# Reshaping a minibinder against a TonB C-terminal domain-containing protein

The target was a TonB C-terminal domain-containing protein from Sphaerotilaceae, possibly just one domain of it. Its site spanned strands, loops and neighboring helical residues, mixing hydrophobic side chains with charges of both signs.

Target sequence: MIPPAPVPAPAPLLGVNGLPLPKTPRTAAELRQQAAERMVAANPTHSYMGKPQDILLAIPVLEVELHADGSIKRINVLRRPGQAPETLQIAIEALHRAAPFGDVSHLPTPWTFIETFLFNDDRKFKPRTLDGG

Starting 90-residue minibinder: SEELFEFLKKKMRRYKKKLIKEVRKNIKDEEKREAAIDAIHYLFEQMYVELAANIGANKKTLYKLFKKKFAAVLKEAKKMMKEYKKPRKQ

Backbone model:
Amino acid sequence: MIPPAPVPAPAPLLGVNGLPLPKTPRTAAELRQQAAERMVAANPTHSYMGKPQDILLAIPVLEVELHADGSIKRINVLRRPGQAPETLQIAIEALHRAAPFGDVSHLPTPWTFIETFLFNDDRKFKPRTLDGG
Amino acid sequence: SEELFEFLKKKMRRYKKKLIKEVRKNIKDEEKREAAIDAIHYLFEQMYVELAANIGANKKTLYKLFKKKFAAVLKEAKKMMKEYKKPRKQ
Repeated sequence: MIPPAPVPAPAPLLGVNGLPLPKTPRTAAELRQQAAERMVAANPTHSYMGKPQDILLAIPVLEVELHADGSIKRINVLRRPGQAPETLQIAIEALHRAAPFGDVSHLPTPWTFIETFLFNDDRKFKPRTLDGG
Repeated sequence: SEELFEFLKKKMRRYKKKLIKEVRKNIKDEEKREAAIDAIHYLFEQMYVELAANIGANKKTLYKLFKKKFAAVLKEAKKMMKEYKKPRKQ
């Protein structure tokens, strides 16, 4: 009788949020792009990728300070939503679910990125960074 | 009142341009400047929609609504300018 079946190919390494480990960004622009992509991937029930509605429900703006390893050090609220105040907490939680954002130790300080959250009426966000238009 | 609404629309457009000019002059951080300009567009569009929804009101009522909303927009813009001028911490 022949030995047991072949071992399946190893699965990619995943972080605690279920996403692949982040790539090391080479520039601040790559950091911002990867962070936005990770926010959508980590928040499928609170994000969207289609065209934003003409009149958005809210557009909170958050500044994210990072430790060298890309974990969140601090979140600063640059702009609070003018209505639908719960959207601020949704955005903050979305950042925590998407962290870490990649090793930034080689980038110039300060290690930060800024994102505007384009909330639709369903309380789902699209990062402005991913809105081409 | 359509006549008053058209006048207020032109006033809003002029002040929006003025605020965007102030943002470009005073906010050095590129990402904060981008976010500030986005917010100014959003605030004025919301005010426009609210006024348009009340275009049928008499002139006194429409103007009172404009004054209230415009003051709120300017207050928010001032708060944003103050916060966004701060440099990022090291």

The binder initially met the target through its second and third helices and a terminal loop. Each variant was built on the best design so far, the current lead, and compared with it. All structures and binding effects here were computed, and none was tested experimentally.

## 1. K32P+D38P

K32P+D38P on the binder sent predicted binding far below that of the starting design. In helix 2, Lys32 had rested against target Leu78 and Ile114, while Asp38 formed a salt bridge with target Arg128. The variant could not be placed reliably on the target. Proline lacks the backbone NH that helices use for hydrogen bonding, so the swaps may have distorted the helix as well as removing contacts.

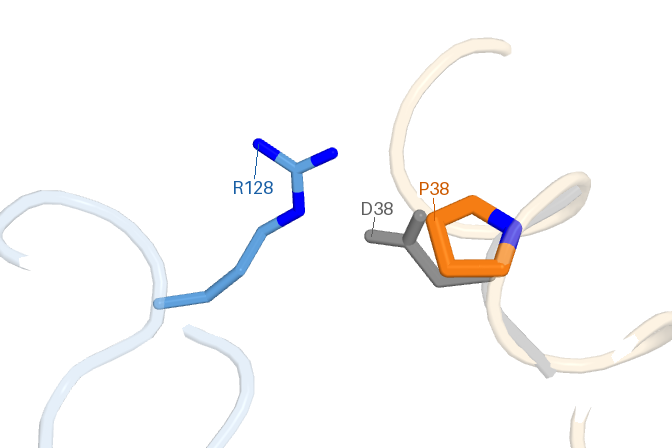
D38P overlaid on the earlier pose, with the old side chain gray, the new one orange and target Arg128 blue. Each close-up shows one of several predicted models, with close polar atoms joined by dashes; the description keeps to bonds found in a majority of the models.

## 2. A35M

The A35M variant was predicted to bind much more weakly than the current lead. Ala35, in binder helix 2, had only grazed target Val61 and Thr116, and methionine gave no dependable complex. Light contact need not mean spare room: the longer side chain probably crowded the target's strands.

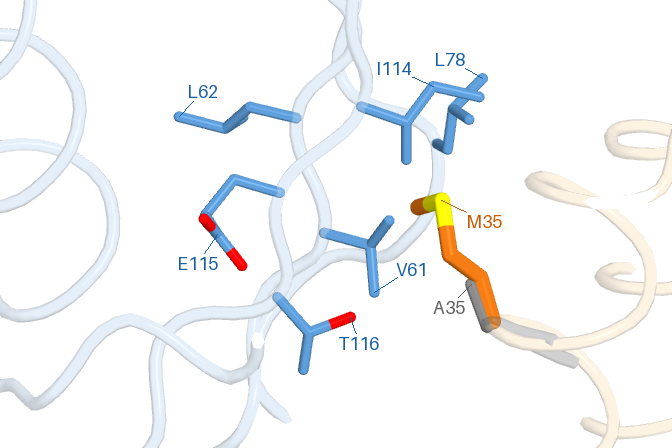
A35M superimposed on the earlier pose, near target Val61, Ile114 and Thr116.

## 3. Y42V

Y42V seemed to hurt predicted binding. Tyr42 had reached from binder helix 2 to target loop residues Leu56 and Ile59, whereas the valine variant's placement was uncertain. Valine may have been too short to cover this hydrophobic patch, and it also suits helices less well.

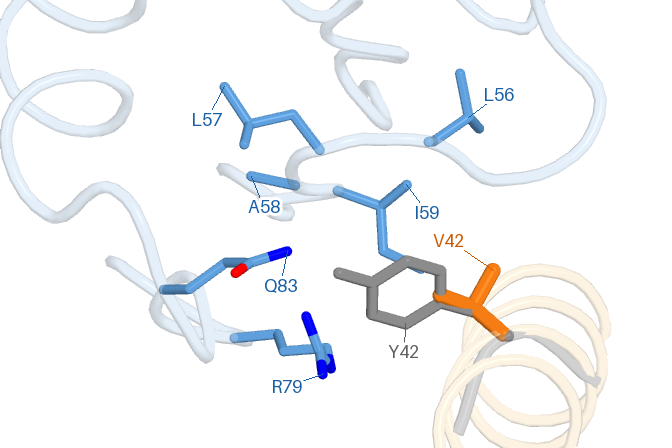
Y42V laid over the earlier pose, beside target Leu56 and Ile59.

## 4. E31F+V49I

With E31F+V49I on the binder, predicted binding fell sharply. In helix 2, Glu31 had paired with target Arg32 and hydrogen-bonded to the backbone of target Ile114, while Val49 touched target Ile55. No convincing complex emerged. Phenylalanine cannot supply either polar interaction, although its effect could not be separated from that of the added bulk at position 49.

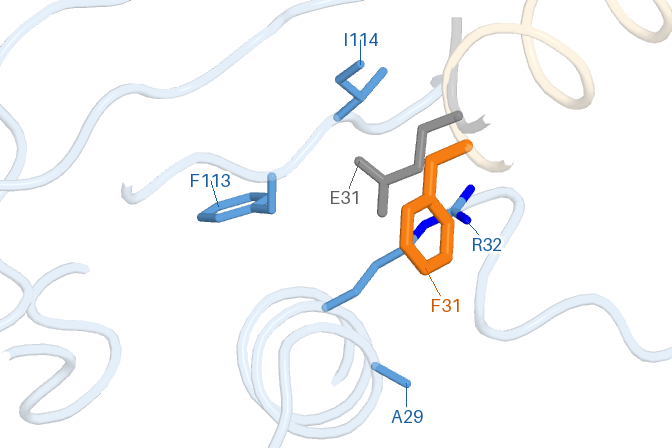
E31F with target Arg32, Phe113 and Ile114.

## 5. K32R

For the K32R variant, predicted binding was much stronger, and it became the current lead. Binder Arg32 kept lysine's contacts with target Leu78 and Ile114 and added a salt bridge to target Glu63. Arginine's longer reach and broad charged tip probably let it serve both surfaces at once.

Elsewhere, binder Ala35 settled against target Ile114, and binder Tyr42 against target Leu118. The gain came despite binder Asp29 approaching the like-charged target Glu63, binder Glu34 losing its bridge to target Arg32, and binder Arg88 losing contact with target Pro110 and a hydrogen bond to target Thr112.

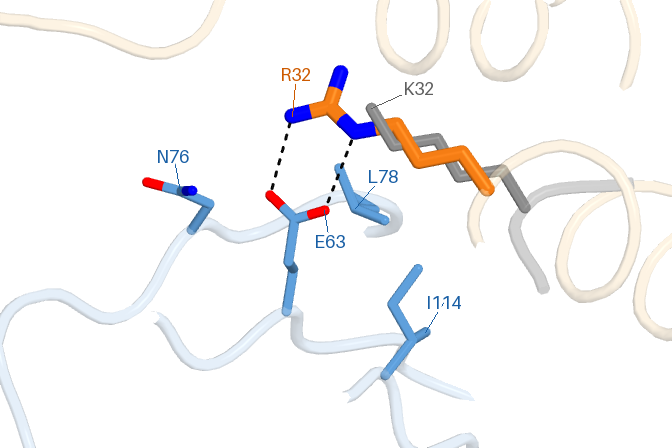
K32R among target Glu63, Asn76, Leu78 and Ile114.

## 6. E76A+Y84R

E76A+Y84R appeared to damage modeled binding badly. In binder helix 3, Glu76 had formed a salt bridge with target Arg79, and Tyr84 had leaned on target Leu78. The variant had no trustworthy bound arrangement. Removing an acid while adding a positive charge may have made this helix a poor partner for target Arg79, but neither swap was tried alone.

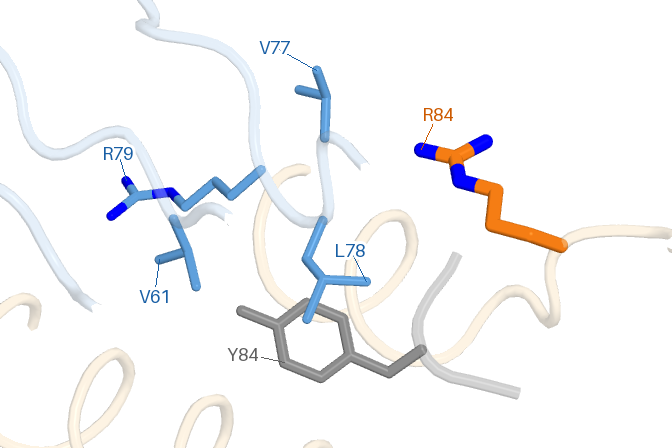
Y84R overlaid on the earlier pose, near target Leu78 and Arg79.

## 7. E31D+D38E+Y42F+E83R

E31D+D38E+Y42F+E83R on the binder drove predicted binding steeply down. Glu31 had hydrogen-bonded to target Thr112, Asp38 had paired with target Arg128, Tyr42 had touched target Ile59, Leu118 and Arg128, and Glu83 had lain against target Leu78. The new complex was too uncertain to reveal a cause. Three swaps were conservative, but even these alter reach or remove a hydroxyl, and the fourth reversed a charge.

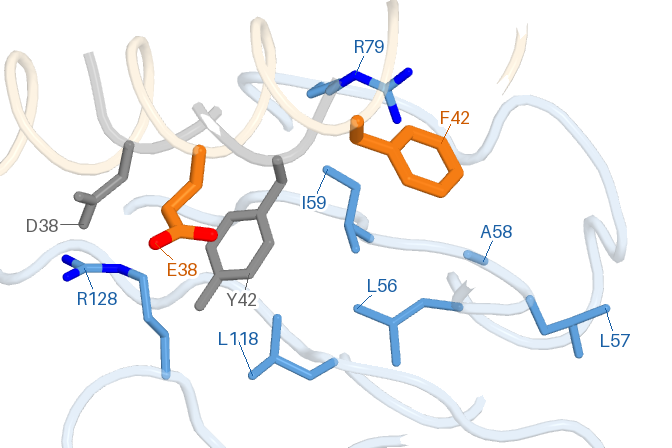
Y42F and D38E with target Leu56, Ile59, Leu118 and Arg128.

## 8. A35V+E83Q

The A35V+E83Q variant was predicted to bind on par with the current lead and was not kept. Binder Val35 retained alanine's contact with target Ile114 and also met Val61. Binder Gln83 stayed against target Leu78 and hydrogen-bonded to the backbone of Val77, while binder Tyr42 gained a hydrogen bond to target Arg128. The extra contacts brought no evident benefit, though valine appeared to fit where methionine had not.

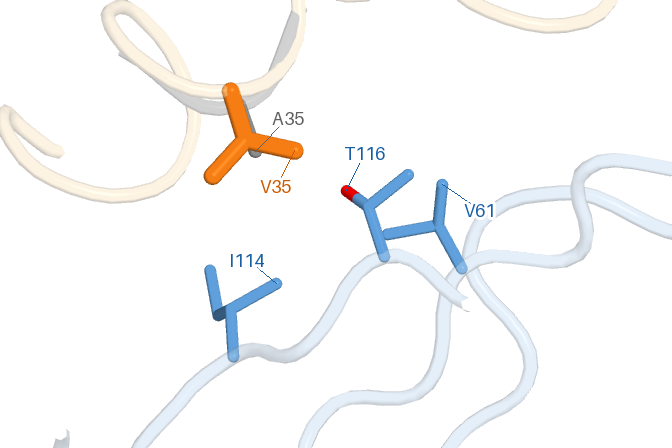
A35V beside target Val61, Ile114 and Thr116.

## 9. E50R+Y84I

E50R+Y84I seemed to help predicted binding, and both swaps entered the current lead. Each kept its predecessor's partner: target Ile55 for Arg50 in helix 2, and target Leu78 for Ile84 in helix 3. Binder Met80 also came against target Arg79. Isoleucine may have fitted the leucine better, or arginine may have suited the acidic target Asp54 nearby, but the contacts did not settle this.

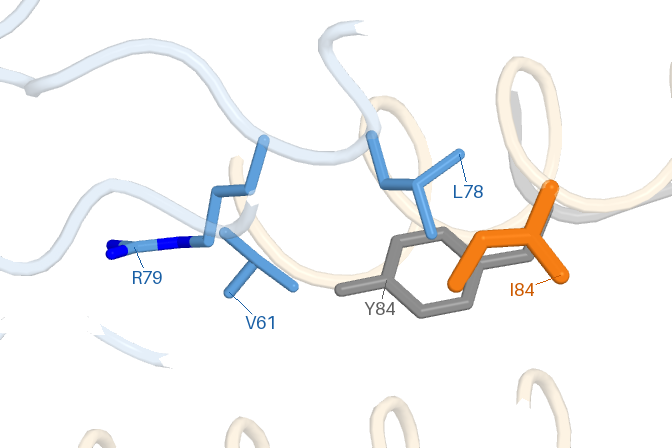
Y84I near target Val61, Leu78 and Arg79.

## 10. E76Q

E76Q on the binder left predicted binding about level, so Glu76 stayed. Its salt bridge from helix 3 to target Arg79 became a hydrogen bond with glutamine. A neutral polar partner of similar length was apparently enough for this arginine.

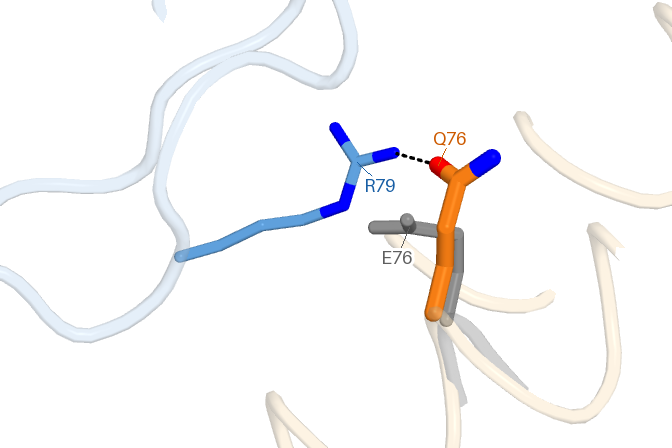
E76Q with target Arg79.

## 11. R32Q+A35W+Y42F+R88Y

Computed binding for the R32Q+A35W+Y42F+R88Y variant was far weaker than for the current lead. Binder Arg32 and Arg88 had both paired with target Glu63, Ala35 had sat against target Ile114, and Tyr42 had hydrogen-bonded to target Arg128. No reliable placement was found. The lost charges, the missing hydroxyl and the bulky tryptophan were all plausible contributors.

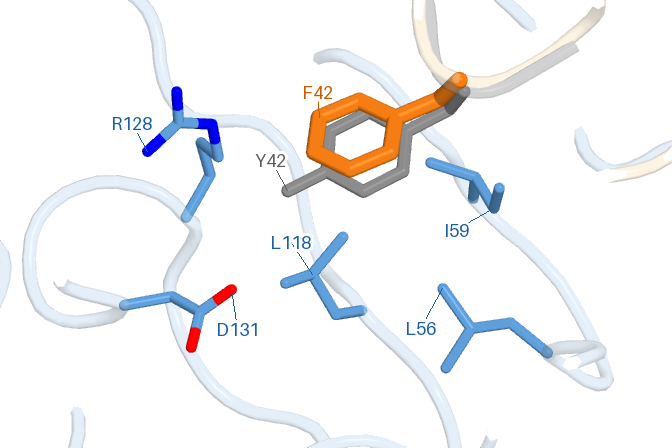
Y42F superimposed on the earlier pose, among target Leu56, Ile59, Leu118 and Arg128.

## 12. R32L

R32L looked very harmful to predicted binding. Binder Arg32 had combined a bridge to target Glu63 with packing against Leu78 and Ile114, and leucine left the bound arrangement unresolved. Together with the earlier gain over lysine, this suggested that the position needed both charge and reach, beyond hydrophobic contact.

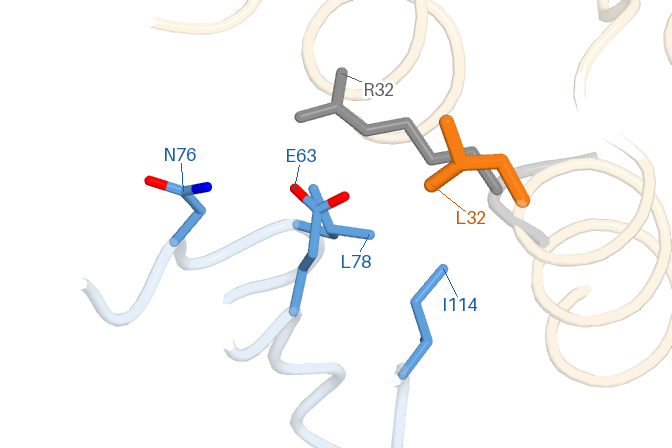
R32L with target Glu63, Asn76, Leu78 and Ile114.

## 13. E22Q+Q46N+A53R+E83Q

With E22Q+Q46N+A53R+E83Q on the binder, predicted binding rose, and all four swaps were carried forward. In helix 2, Asn46 kept glutamine's contact with target Ile55 and its hydrogen bond to the backbone of target Leu56, while adding packing against that leucine. Binder Arg53 reached target Asp54 with a salt bridge and touched Ile55, where alanine had had no lasting partner.

Binder Gln83 again added a backbone hydrogen bond to target Val77, binder Leu43 met target Arg79, and binder Glu31 slipped off target Ile114. Position 22, in binder helix 1, made no consistent contact before or after. Fuller engagement of the target loop was a plausible explanation, though no swap was isolated.

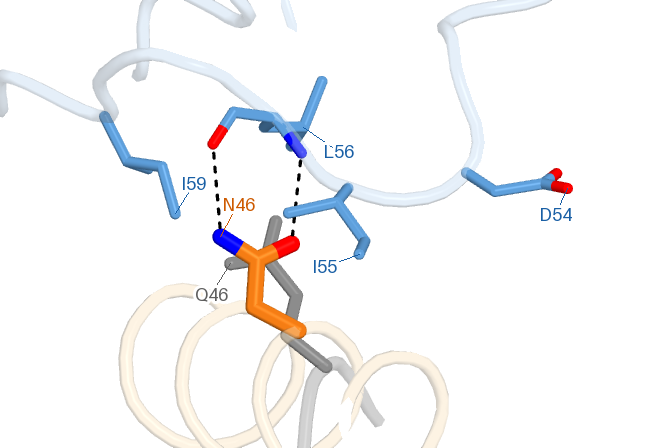
Q46N beside target Asp54, Ile55, Leu56 and Ile59.

## 14. R88E

The R88E variant roughly matched the current lead in predicted binding and was set aside. In the binder's terminal loop, Arg88 had paired with target Glu63 and touched Glu65. Glu88 instead paired with target Arg80 and made a backbone-to-backbone hydrogen bond with target Val77.

Binder Gln83 moved its hydrogen bond to the backbone of target Arg80, binder Pro87 met target Leu78, and binder Lys89 let go of target Arg74. The loop apparently absorbed the charge reversal by changing partners.

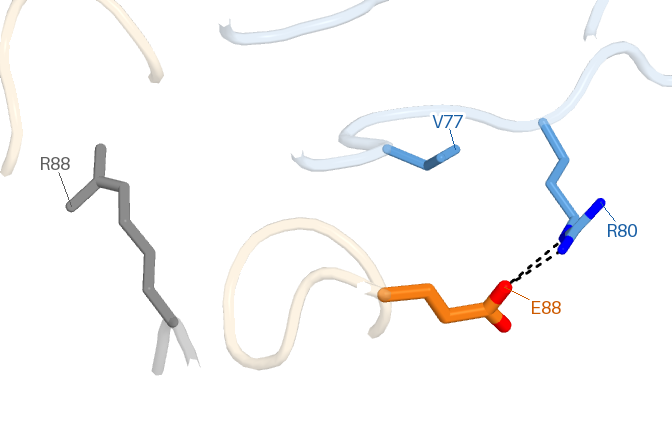
R88E with target Val77 and Arg80, the old binder laid over the new pose.

## 15. R32Q+Y42Q+L43R+R53A

R32Q+Y42Q+L43R+R53A appeared to weaken modeled binding severely. It removed the binder arginines paired with target Glu63 and Asp54, along with the ring covering target Leu56, Ile59 and Leu118. It also put a positive charge where binder Leu43 had touched target Arg79. With no credible complex to inspect, any of these could have contributed.

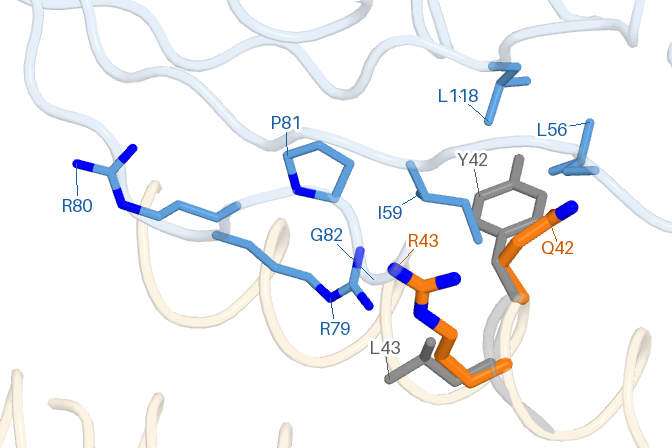
Y42Q and L43R overlaid on the earlier pose, near target Leu56, Ile59, Arg79 and Leu118.

## 16. A35Q+N46S+Q83I+R88T

A35Q+N46S+Q83I+R88T on the binder lowered predicted binding greatly. Ala35 had adjoined target Ile114, Asn46 and Gln83 had hydrogen-bonded to the target backbone, and Arg88 had paired with target Glu63. The variant's position on the target was unclear. Glutamine may have crowded position 35, serine may have fallen short, and isoleucine's side chain cannot hydrogen-bond, but these effects could not be separated.

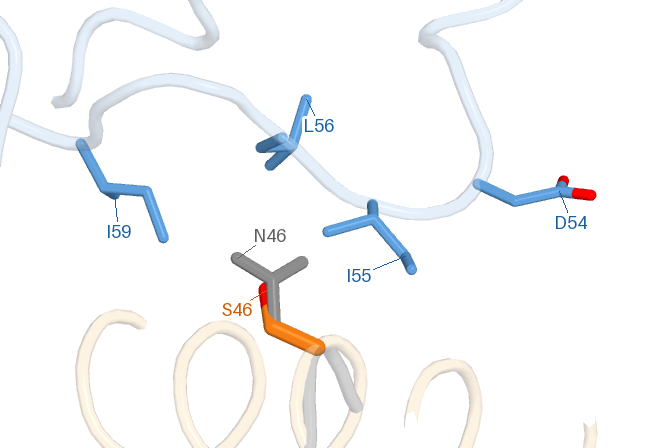
N46S laid over the earlier pose, beside target Ile55 and Leu56.

## 17. L43Y

For the L43Y variant, expected binding was much weaker than for the current lead. Like leucine, Tyr43 in binder helix 2 lay against target Arg79, and it added a hydrogen bond there, while binder Glu76 lost its bridge to that arginine. Since E76Q had given up the bridge at little cost, that loss alone did not explain the drop. The larger ring may have disturbed the local fit.

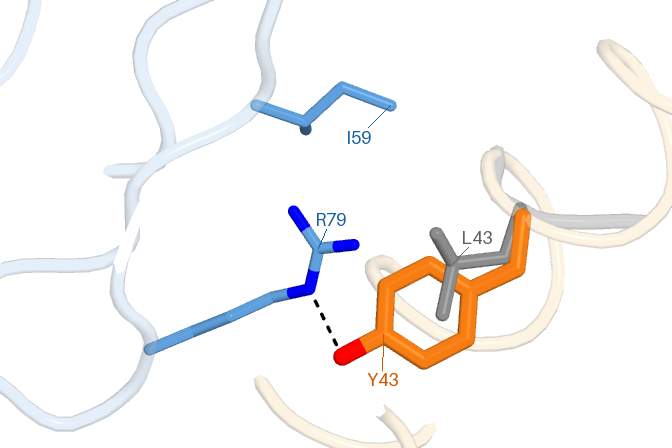
L43Y with target Ile59 and Arg79.

## 18. K89A

K89A seemed neutral for predicted binding and was not adopted. Lys89, in the binder's terminal loop, had hydrogen-bonded through its backbone to target Arg74, and alanine did the same. The side chain probably mattered little.

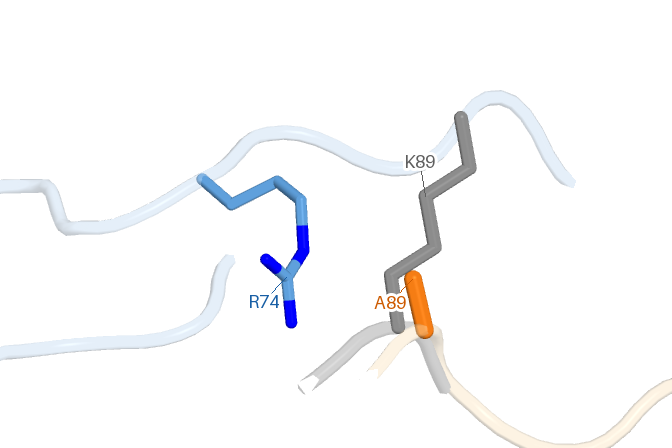
K89A beside target Arg74.

## The resulting design

The best design was variant 13, carrying E22Q+K32R+Q46N+E50R+A53R+E83Q+Y84I. It was predicted to bind far better than the starting design, and its interface was modeled with confidence.

Final sequence: SEELFEFLKKKMRRYKKKLIKQVRKNIKDEERREAAIDAIHYLFENMYVRLARNIGANKKTLYKLFKKKFAAVLKEAKKMMKQIKKPRKQ

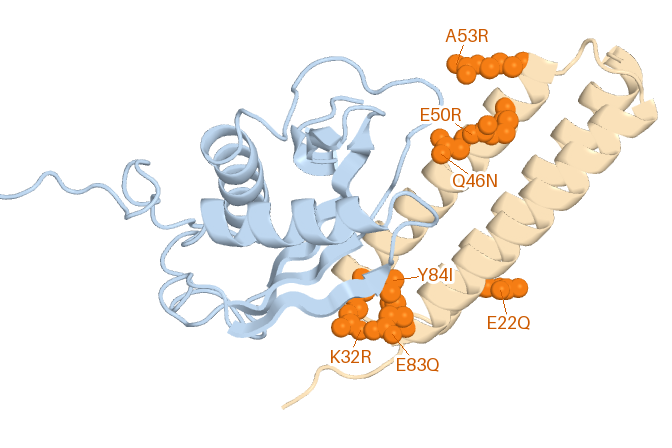
The whole final complex, with the target pale blue, the binder pale orange and side chains that differ from the start as orange spheres.

## What this target wants from a binder

The predictions favored an interface anchored by binder helix 2. The clearest preference was arginine at position 32, pairing with target Glu63 while lying across Leu78 and Ile114. They also favored a small residue at binder position 35, tyrosine at 42 against target Leu56, Ile59, Leu118 and Arg128, and leucine at 43 beside target Arg79.

Support came only from combined swaps for binder Asp38 opposite target Arg128, binder Asn46, Arg50 and Arg53 along the target's Asp54 to Leu56 loop, and binder Gln83 and Ile84 around target Leu78. Binder position 76 accepted an acid or its amide, while loop positions 88 and 89 tolerated glutamate and alanine, respectively.

The predictions argued against replacing binder Arg32 with a neutral residue, shrinking Tyr42, or placing large side chains at positions 35 and 43, even when a new hydrogen bond resulted. Prolines within helix 2 also looked best avoided.